The binder covers a mostly helical surface of an Hpt domain-containing protein from Thalassospira, where exposed hydrophobic side chains lie among polar and positively charged ones. It is an 80-residue minibinder that meets this surface with its first, second and fourth helices. All structures and outcomes here are model-based predictions, and none has been tested experimentally.

Target sequence: MNASINMNSFQSKIAALRERYAEQTSEKIDFIVSTWSRYCETPNRDDFEVLLMEVHRISGTAKTYGFPRLGEMACDLEKLLIDEGVANPSAKALSIIDQLKDYSADEDEGFEA

Starting binder: SKEFRKLFREVVLGYAAFLLERGVSEDKVDKMAHRIKDAYERKEEKKILKKILKKAEKYDSESAKEVIAAVEEALEMLDN

Structure prediction before any mutation:
């Protein structure tokens, strides 16, 4: 009993961090989508850098926190933004944005088998 | 290696929890997690695990002990 309580403490801290990250993803995705919309309407360096910064942060953390689908989408979007630069929002990037709009953290598998 | 990937991610998350308890900002914790993921992708798992161990060993808290135990298990898997 006491030994399993100690192991439960570690796993509980991990689960709490994952839940915290999951709660933040909806807000981050909303921010990315709205920033993307402004950027596409009037391409500019400020919106591009803000978009890239948030996408980069998710790309670097999501798989580790247990959201591999989100991490993959962010990684792909980040690569497109870097390759294409400020002046050229692309249909490929829009496709990933559309996938992000439908993303649900509850449906992401976390640490997969 | 599937077992190792799972344990390694648990080490990263446990270390993140440890850093948050110490008062490290969420932004810095996320940057640390990103750096550790980059090290994993560069096949520098052993090096980064040893760094985490060295930092956690400075503390006597329950979360530090949990991180140490997880890191030691991960290092043992790498040696096998």
């Amino acid at each position: 009993m006491n030994a399993s309580i100690n192991m439960n403490s570690f796993q509980s801290k991990i689960a709490a961090l994952r839940e915290r990250y999951a709660e933040q993803t909806s807000e981050k995705i909303d921010f990315i989508v709205s920033t993307w919309s402004r950027y596409c309407e009037t391409p500019n360096r400020d919106d591009f850098e803000v978009l890239l910064m948030e996408v980069h942060r998710i790309s670097g953390t999501a798989k580790t926190y247990g959201f591999p689908r989100l991490g993959e989408m962010a990684c792909d979007l980040e690569k497109l933004l870097i390759d294409e630069g400020v002046a050229n929002p692309s249909a490929k990037a829009l496709s990933i944005i559309d996938q992000l709009k439908d993303y649900s953290a509850d449906e992401d598998e976390g640490f997969e088998a | 290696s599937k077992e190792f990937r799972k344990l390694f991610r648990e080490v990263v998350l446990g270390y993140a929890a440890f850093l948050l308890e110490r008062g490290v900002s969420e932004d810095k914790v996320d940057k640390m997690a990103h750096r550790i993921k980059d090290a994993y992708e560069r096949k520098e798992e052993k090096k980064i695990l040893k760094k985490i161990l060295k930092k956690a060993e400075k503390y006597d808290s329950e979360s530090a002990k949990e991180v140490i135990a997880a890191v030691e298990e991960a290092l043992e898997m790498l040696d096998n």

Every mutation is in the binder, and each mutant is made from, and compared with, the best design so far.

A33Y, in helix 2, is predicted to be a large loss for binding. The binder's Ala33 makes no steady contact with the target, and with tyrosine there the complex has no reliable modelled arrangement. The space at this position is probably too small for an aromatic ring.

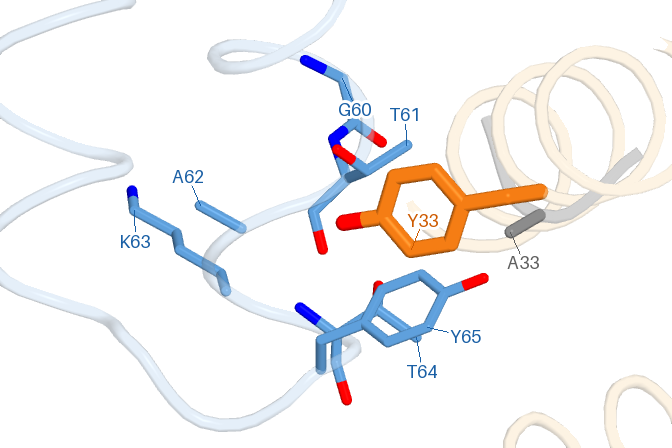
A33Y laid onto the earlier design's pose near the target's Thr61, Thr64 and Tyr65, with the old side chain gray, the new one orange and target residues blue. Only one of the repeated predictions is pictured each time, with dashes for its possible hydrogen bonds; some don't hold up in repeat predictions, and the text doesn't count them.

When E10D+K37M+E66I is introduced, predicted binding is greatly weakened. In helix 1, Asp10 keeps contact with the target's Ile14 and adds Phe10 and Gln11. In helix 2, position 37 shifts from the target's Gly60 to Thr64. In helix 4, Ile66 still rests on the target's Phe10 but cannot make glutamate's hydrogen bond to Ser9 or salt bridge to Lys13. Those lost polar bonds are a plausible cause, though the three mutations are not separated.

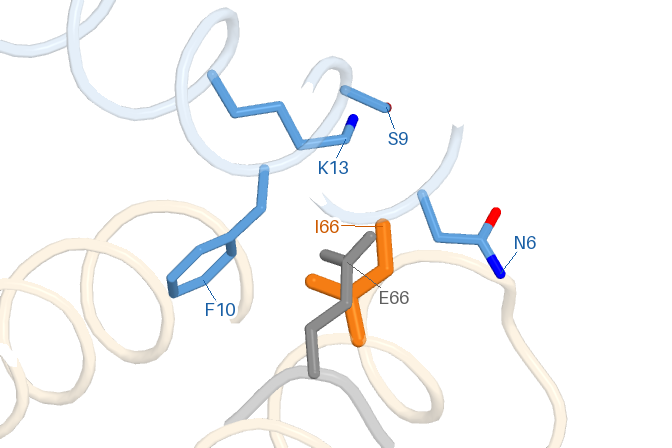
E66I with the target's Asn6, Ser9, Phe10 and Lys13.

The modelled grip of the E66S mutant on the target loosens. Serine also keeps the contact with the target's Phe10 while giving up Ser9 and Lys13. As the only mutation, it suggests that this site needs the reach and negative charge of glutamate, and that a small polar group is not enough.

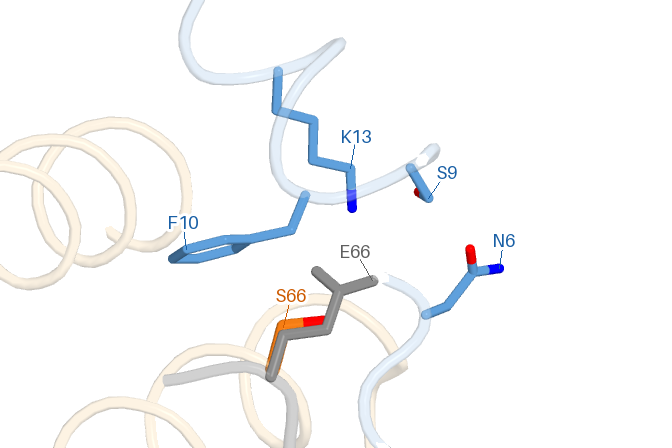
E66S beside the target's Ser9, Phe10 and Lys13.

H34R, in helix 2, is predicted to be binding-neutral. Like histidine, arginine lies against the target's His56 and Gly60, and it adds hydrogen bonds to His56, including its backbone. These may only offset the cost of fixing a long, flexible side chain in place. The starting design remains the best so far.

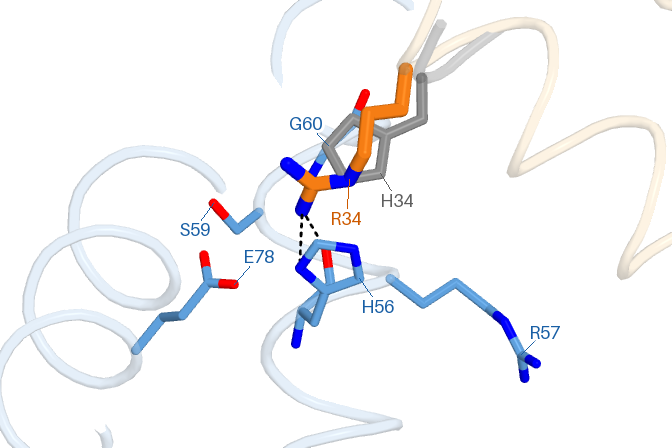
H34R near the target's His56, Arg57 and Gly60.

With E26D in helix 2, predicted binding improves. Glu26 lies along the target's Arg20 and forms a salt bridge with it. The shorter aspartate keeps that bridge and adds a hydrogen bond to the target's Gln24, apparently placing its carboxylate where it can serve both partners. Elsewhere, the binder's Glu10 now meets Phe10, its Leu20 meets Arg20, and its Glu62 pairs with Lys13. E26D is carried forward.

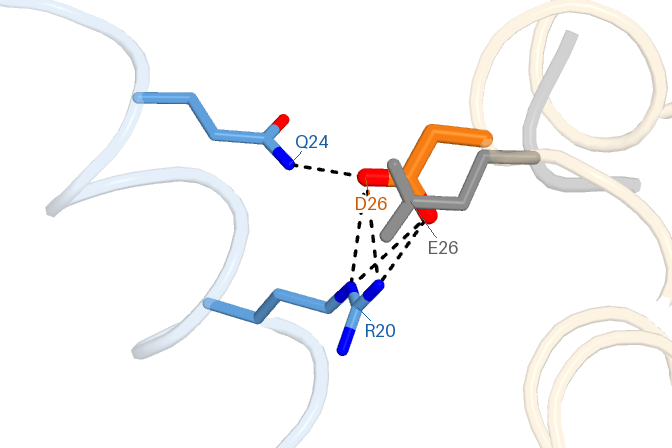
E26D with the target's Arg20 and Gln24.

The predicted grip of R9K+D30N+S63K loosens sharply, and no dependable binding mode emerges. Before mutation, Arg9 in helix 1 lies on the target's Thr64 and Phe111 and pairs with Glu112. Asp30 in helix 2 touches the target's Thr61 and hydrogen-bonds to Tyr65, while Ser63 in helix 4 sits against the target's Lys13. Removing an acid and adding a base may suit this lysine- and arginine-bearing surface poorly, but this mutant cannot assign the blame.

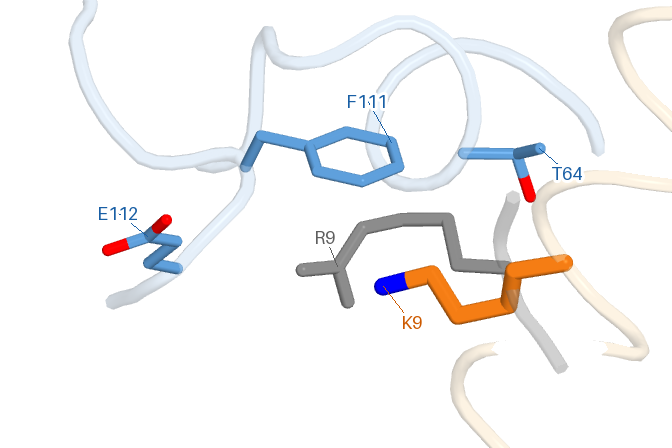
R9K with the target's Thr64, Phe111 and Glu112.

L13V+E66M+E73M is a large predicted loss, again without a reliable placement on the target. Leu13, in helix 1, normally nestles among the target's Ile14, Leu17, Thr64, Tyr65 and Phe111, a hydrophobic patch that the shorter valine may underfill. Methionine at 66 removes the charge that pairs with the target's Lys13, and Glu73, also in helix 4, has no steady contact to lose. Either of the first two mutations could contribute.

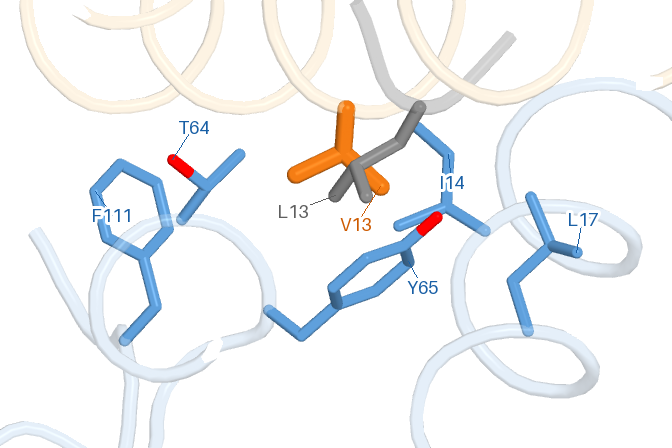
L13V among the target's Ile14, Leu17, Thr64, Tyr65 and Phe111.

When S63K is introduced alone, predicted binding is severely weakened, and the model cannot place the binder with confidence. A long, positive side chain replaces a small serine right beside the target's Lys13, so repulsion and crowding are likely causes. S63K could account for the result of R9K+D30N+S63K by itself, which leaves the effects of R9K and D30N unknown.

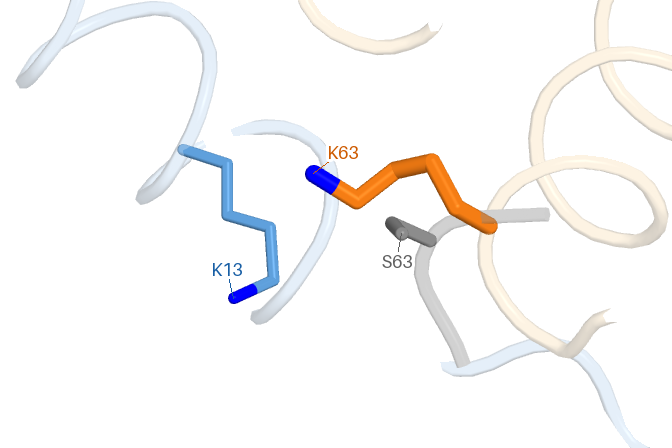
S63K next to the target's Lys13.

The modelled grip of the D27E mutant tightens. Asp27, in helix 2, forms a salt bridge with the target's Arg57, whereas the longer glutamate only grazes it. The one contact gained is between the binder's Lys2 and the target's Ala113, so the contacts do not readily explain the improvement. D27E joins E26D in the best design so far.

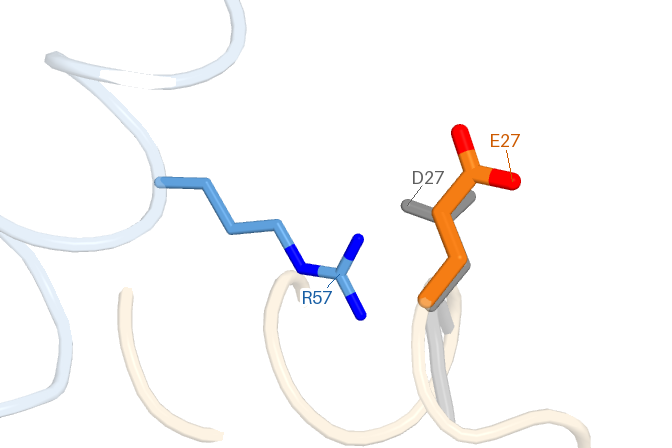
D27E beside the target's Arg57.

R9Q+L13I+E73R is expected to be a heavy loss for binding. Gln9 gives up arginine's contacts with the target's Thr64, Phe111 and Glu112 for a hydrogen bond to the backbone of Lys63. Ile13 stays in the hydrophobic patch but trades the target's Phe111 for Arg18, and Arg73 only brushes the target's Met7. The binder's Asp26 also loses its bond to Gln24. Both helix 1 positions have let go of Phe111, which may matter, although no single mutation can be held responsible.

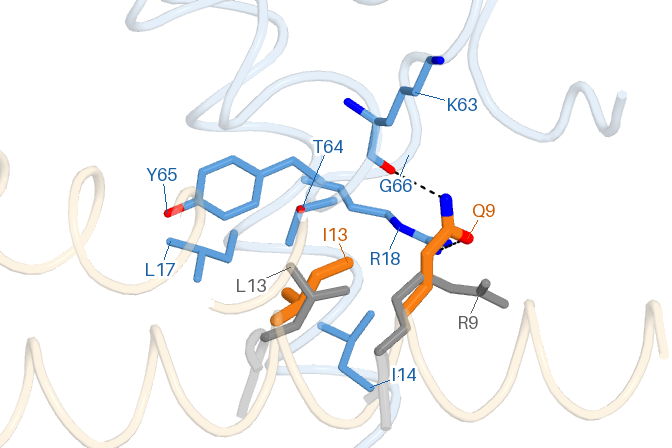
L13I and R9Q with the target's Ile14, Leu17, Arg18, Lys63, Thr64 and Tyr65.

Introducing E10F greatly weakens predicted binding. The binder's Glu10 lies against the target's Phe10 and Ile14 and hydrogen-bonds to Gln11, but phenylalanine keeps only Ile14. The binder's Ala69 picks up Ile5, while its Asp30 loses Thr61 and its Glu62 and Ser63 lose Lys13. Despite the hydrophobic neighbours, the ring seems to shift the binder's seating as well as removing a polar bond.

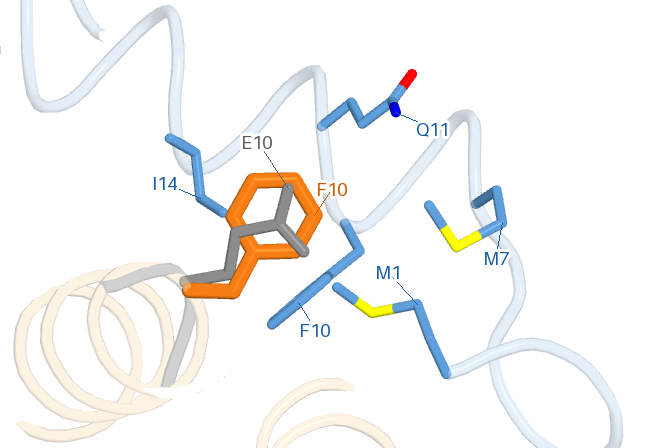
E10F near the target's Phe10, Gln11 and Ile14.

The predicted grip of the K37R mutant neither tightens nor loosens. Lys37 makes only glancing contact with the target's Gly60 and Thr64, and arginine instead hydrogen-bonds to the backbone of Ser59. As at position 34, an extra bond on this stretch of helix 2 brings no clear benefit, and the mutation is not kept.

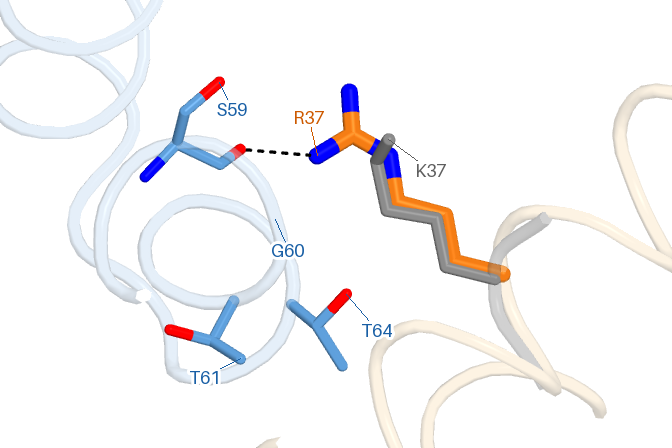
K37R with the target's Ser59, Gly60 and Thr64.

R5P, near the start of helix 1, is binding-neutral in the model. Arg5 hydrogen-bonds to the backbone of the target's last residue, Ala113, while proline has no lasting contact. The binder's Lys2 and Arg9 also lose their hold on Ala113 and Glu112, respectively. Contacts with the very end of the target thus appear to contribute little, perhaps because it is mobile. Arg5 stays.

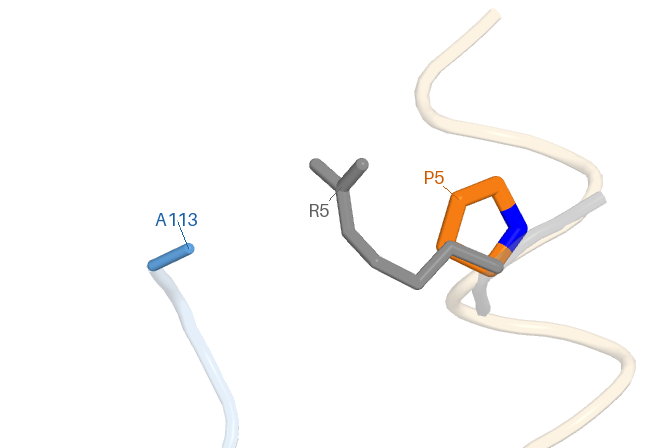
R5P and the target's Ala113.

When L20F is introduced in helix 1, predicted binding is weakened. The binder's Leu20 rests on the target's Arg20, and phenylalanine reaches the target's Leu17 as well. The binder's Ala17 gains contact with Lys13, but its Leu13 loses Leu17, and its Lys2 and Arg9 lose their contacts with the target's last residues. The larger ring may gain its new contact by displacing a better one made by the binder's Leu13.

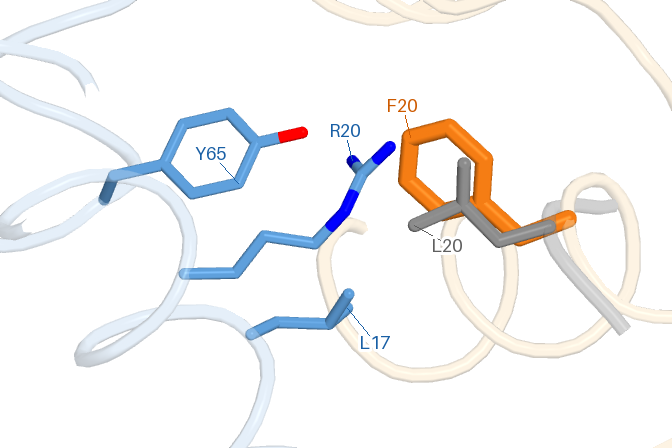
L20F with the target's Leu17, Arg20 and Tyr65.

The computed grip of E10D+V12T+A17V, all in helix 1, tightens. Asp10 keeps glutamate's contacts with the target's Phe10, Gln11 and Ile14, and Thr12 lies on the target's Thr64 as valine did. Where alanine hardly reaches the target's Lys13 and Leu17, Val17 packs against both. The binder's Glu27 also settles onto Arg57, while its Lys2 and Arg9 release Ala113 and Glu112. Better filling at position 17 is a plausible explanation, but it is not tested alone. All three mutations are carried forward.

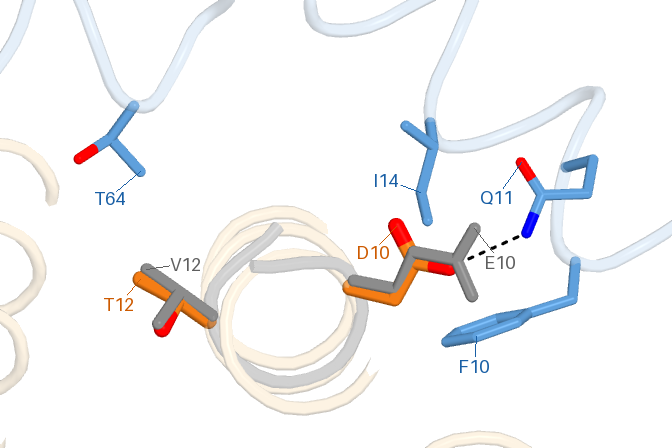
E10D and V12T with the target's Phe10, Gln11, Ile14 and Thr64.

E27Q is predicted to be neutral for binding and is not adopted. Glutamine lies against the target's Arg57 just as glutamate does. Together with D27E, this suggests that side-chain length matters more here than charge.

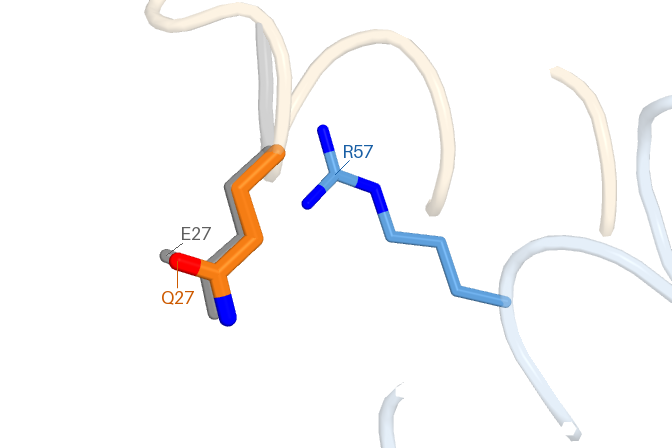
E27Q beside the target's Arg57.

When D10E restores the original residue, predicted binding is essentially unchanged. Both acids touch the target's Phe10 and Ile14 and hydrogen-bond to Gln11, and the binder's Arg5 regains its bond to Ala113 to no evident effect. The gain from E10D+V12T+A17V therefore probably comes from V12T, A17V or both. Asp10 is retained.

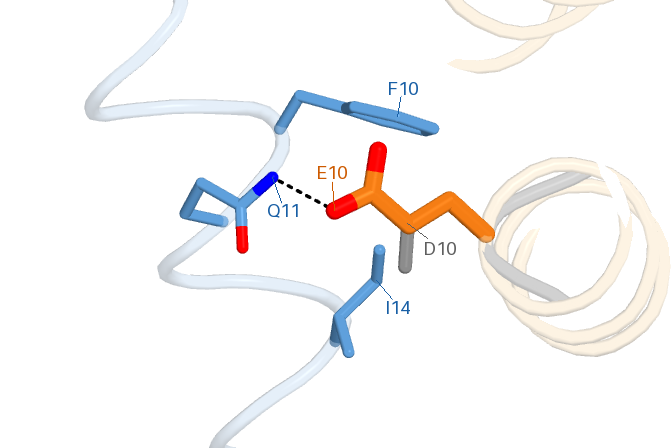
D10E with the target's Phe10, Gln11 and Ile14.

The modelled grip of the L13F mutant loosens drastically, leaving no trustworthy arrangement of the complex. Leucine fits among the target's Ile14, Leu17, Thr64, Tyr65 and Phe111, where a rigid aromatic ring is probably too bulky. The mutants carrying valine or isoleucine also fare poorly, consistent with a need for leucine's particular shape, though both contain other mutations.

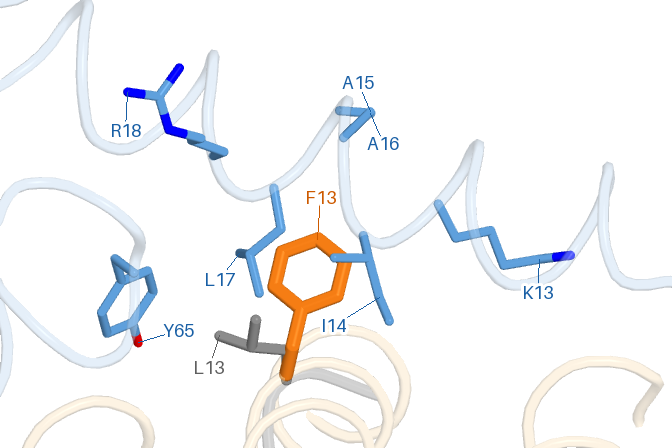
L13F laid onto the earlier design's pose, near the target's Ile14, Leu17, Arg18 and Tyr65.

A33V+E41Q+S61T is predicted to be binding-neutral and is not kept. The binder's Ala33 just skims the target's Tyr65, whereas valine packs against Thr61, Thr64 and Tyr65. Position 41 in helix 2 and position 61 in a loop have no steady target contact before or after. Position 33 seems to have room for valine, though not tyrosine, but the added packing yields no net gain in this combination.

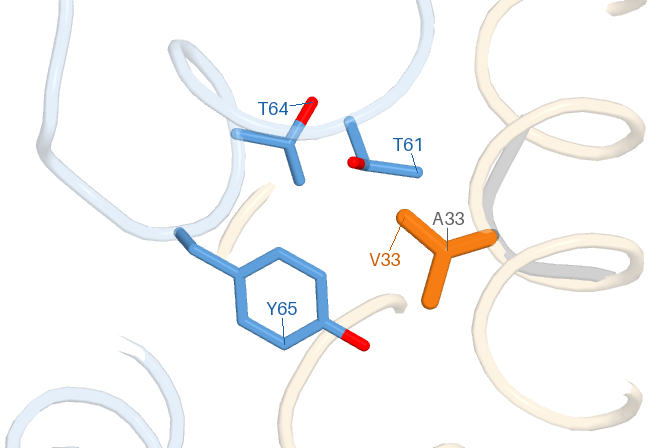
A33V with the target's Thr61, Thr64 and Tyr65.

The best design overall is E10D+V12T+A17V+E26D+D27E. It is predicted to bind far better than the starting design, and its interface is modelled with confidence.

Final binder: SKEFRKLFRDVTLGYAVFLLERGVSDEKVDKMAHRIKDAYERKEEKKILKKILKKAEKYDSESAKEVIAAVEEALEMLDN

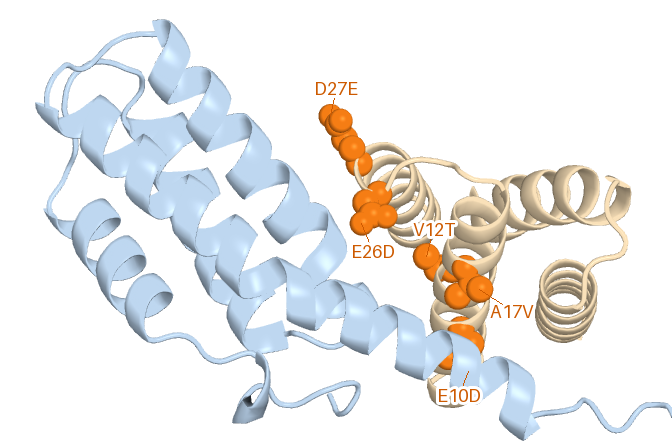
The final complex, with the target pale blue, the binder pale orange and the side chains that differ from the start as orange spheres.

The predictions favor a binder that fits the target's hydrophobic patch closely and meets the nearby basic residues with acids. In helix 1, they favor leucine at 13 against the target's Ile14, Leu17, Thr64, Tyr65 and Phe111, leucine at 20, and either acid at 10 to bond with the target's Gln11. The binder's Thr12 and Val17 are favored together, with their separate contributions unresolved.

In helix 2, the predictions favor aspartate at 26 for the target's Arg20 and Gln24, and glutamate or glutamine at 27 against Arg57. The binder's Asp30 pairs with the target's Lys28 and Arg57 and bonds to Tyr65, but is never mutated alone. In helix 4, they favor glutamate at 66 for the target's Ser9, Phe10 and Lys13, with the small Ser63 and acidic Glu62 also beside that lysine.

The predictions argue against aromatic rings at binder positions 10, 13, 20 and 33, lysine at 63, and loss of the acid at 66. Extra hydrogen bonds from positions 34 and 37, and contacts with the target's last residues, make little predicted difference.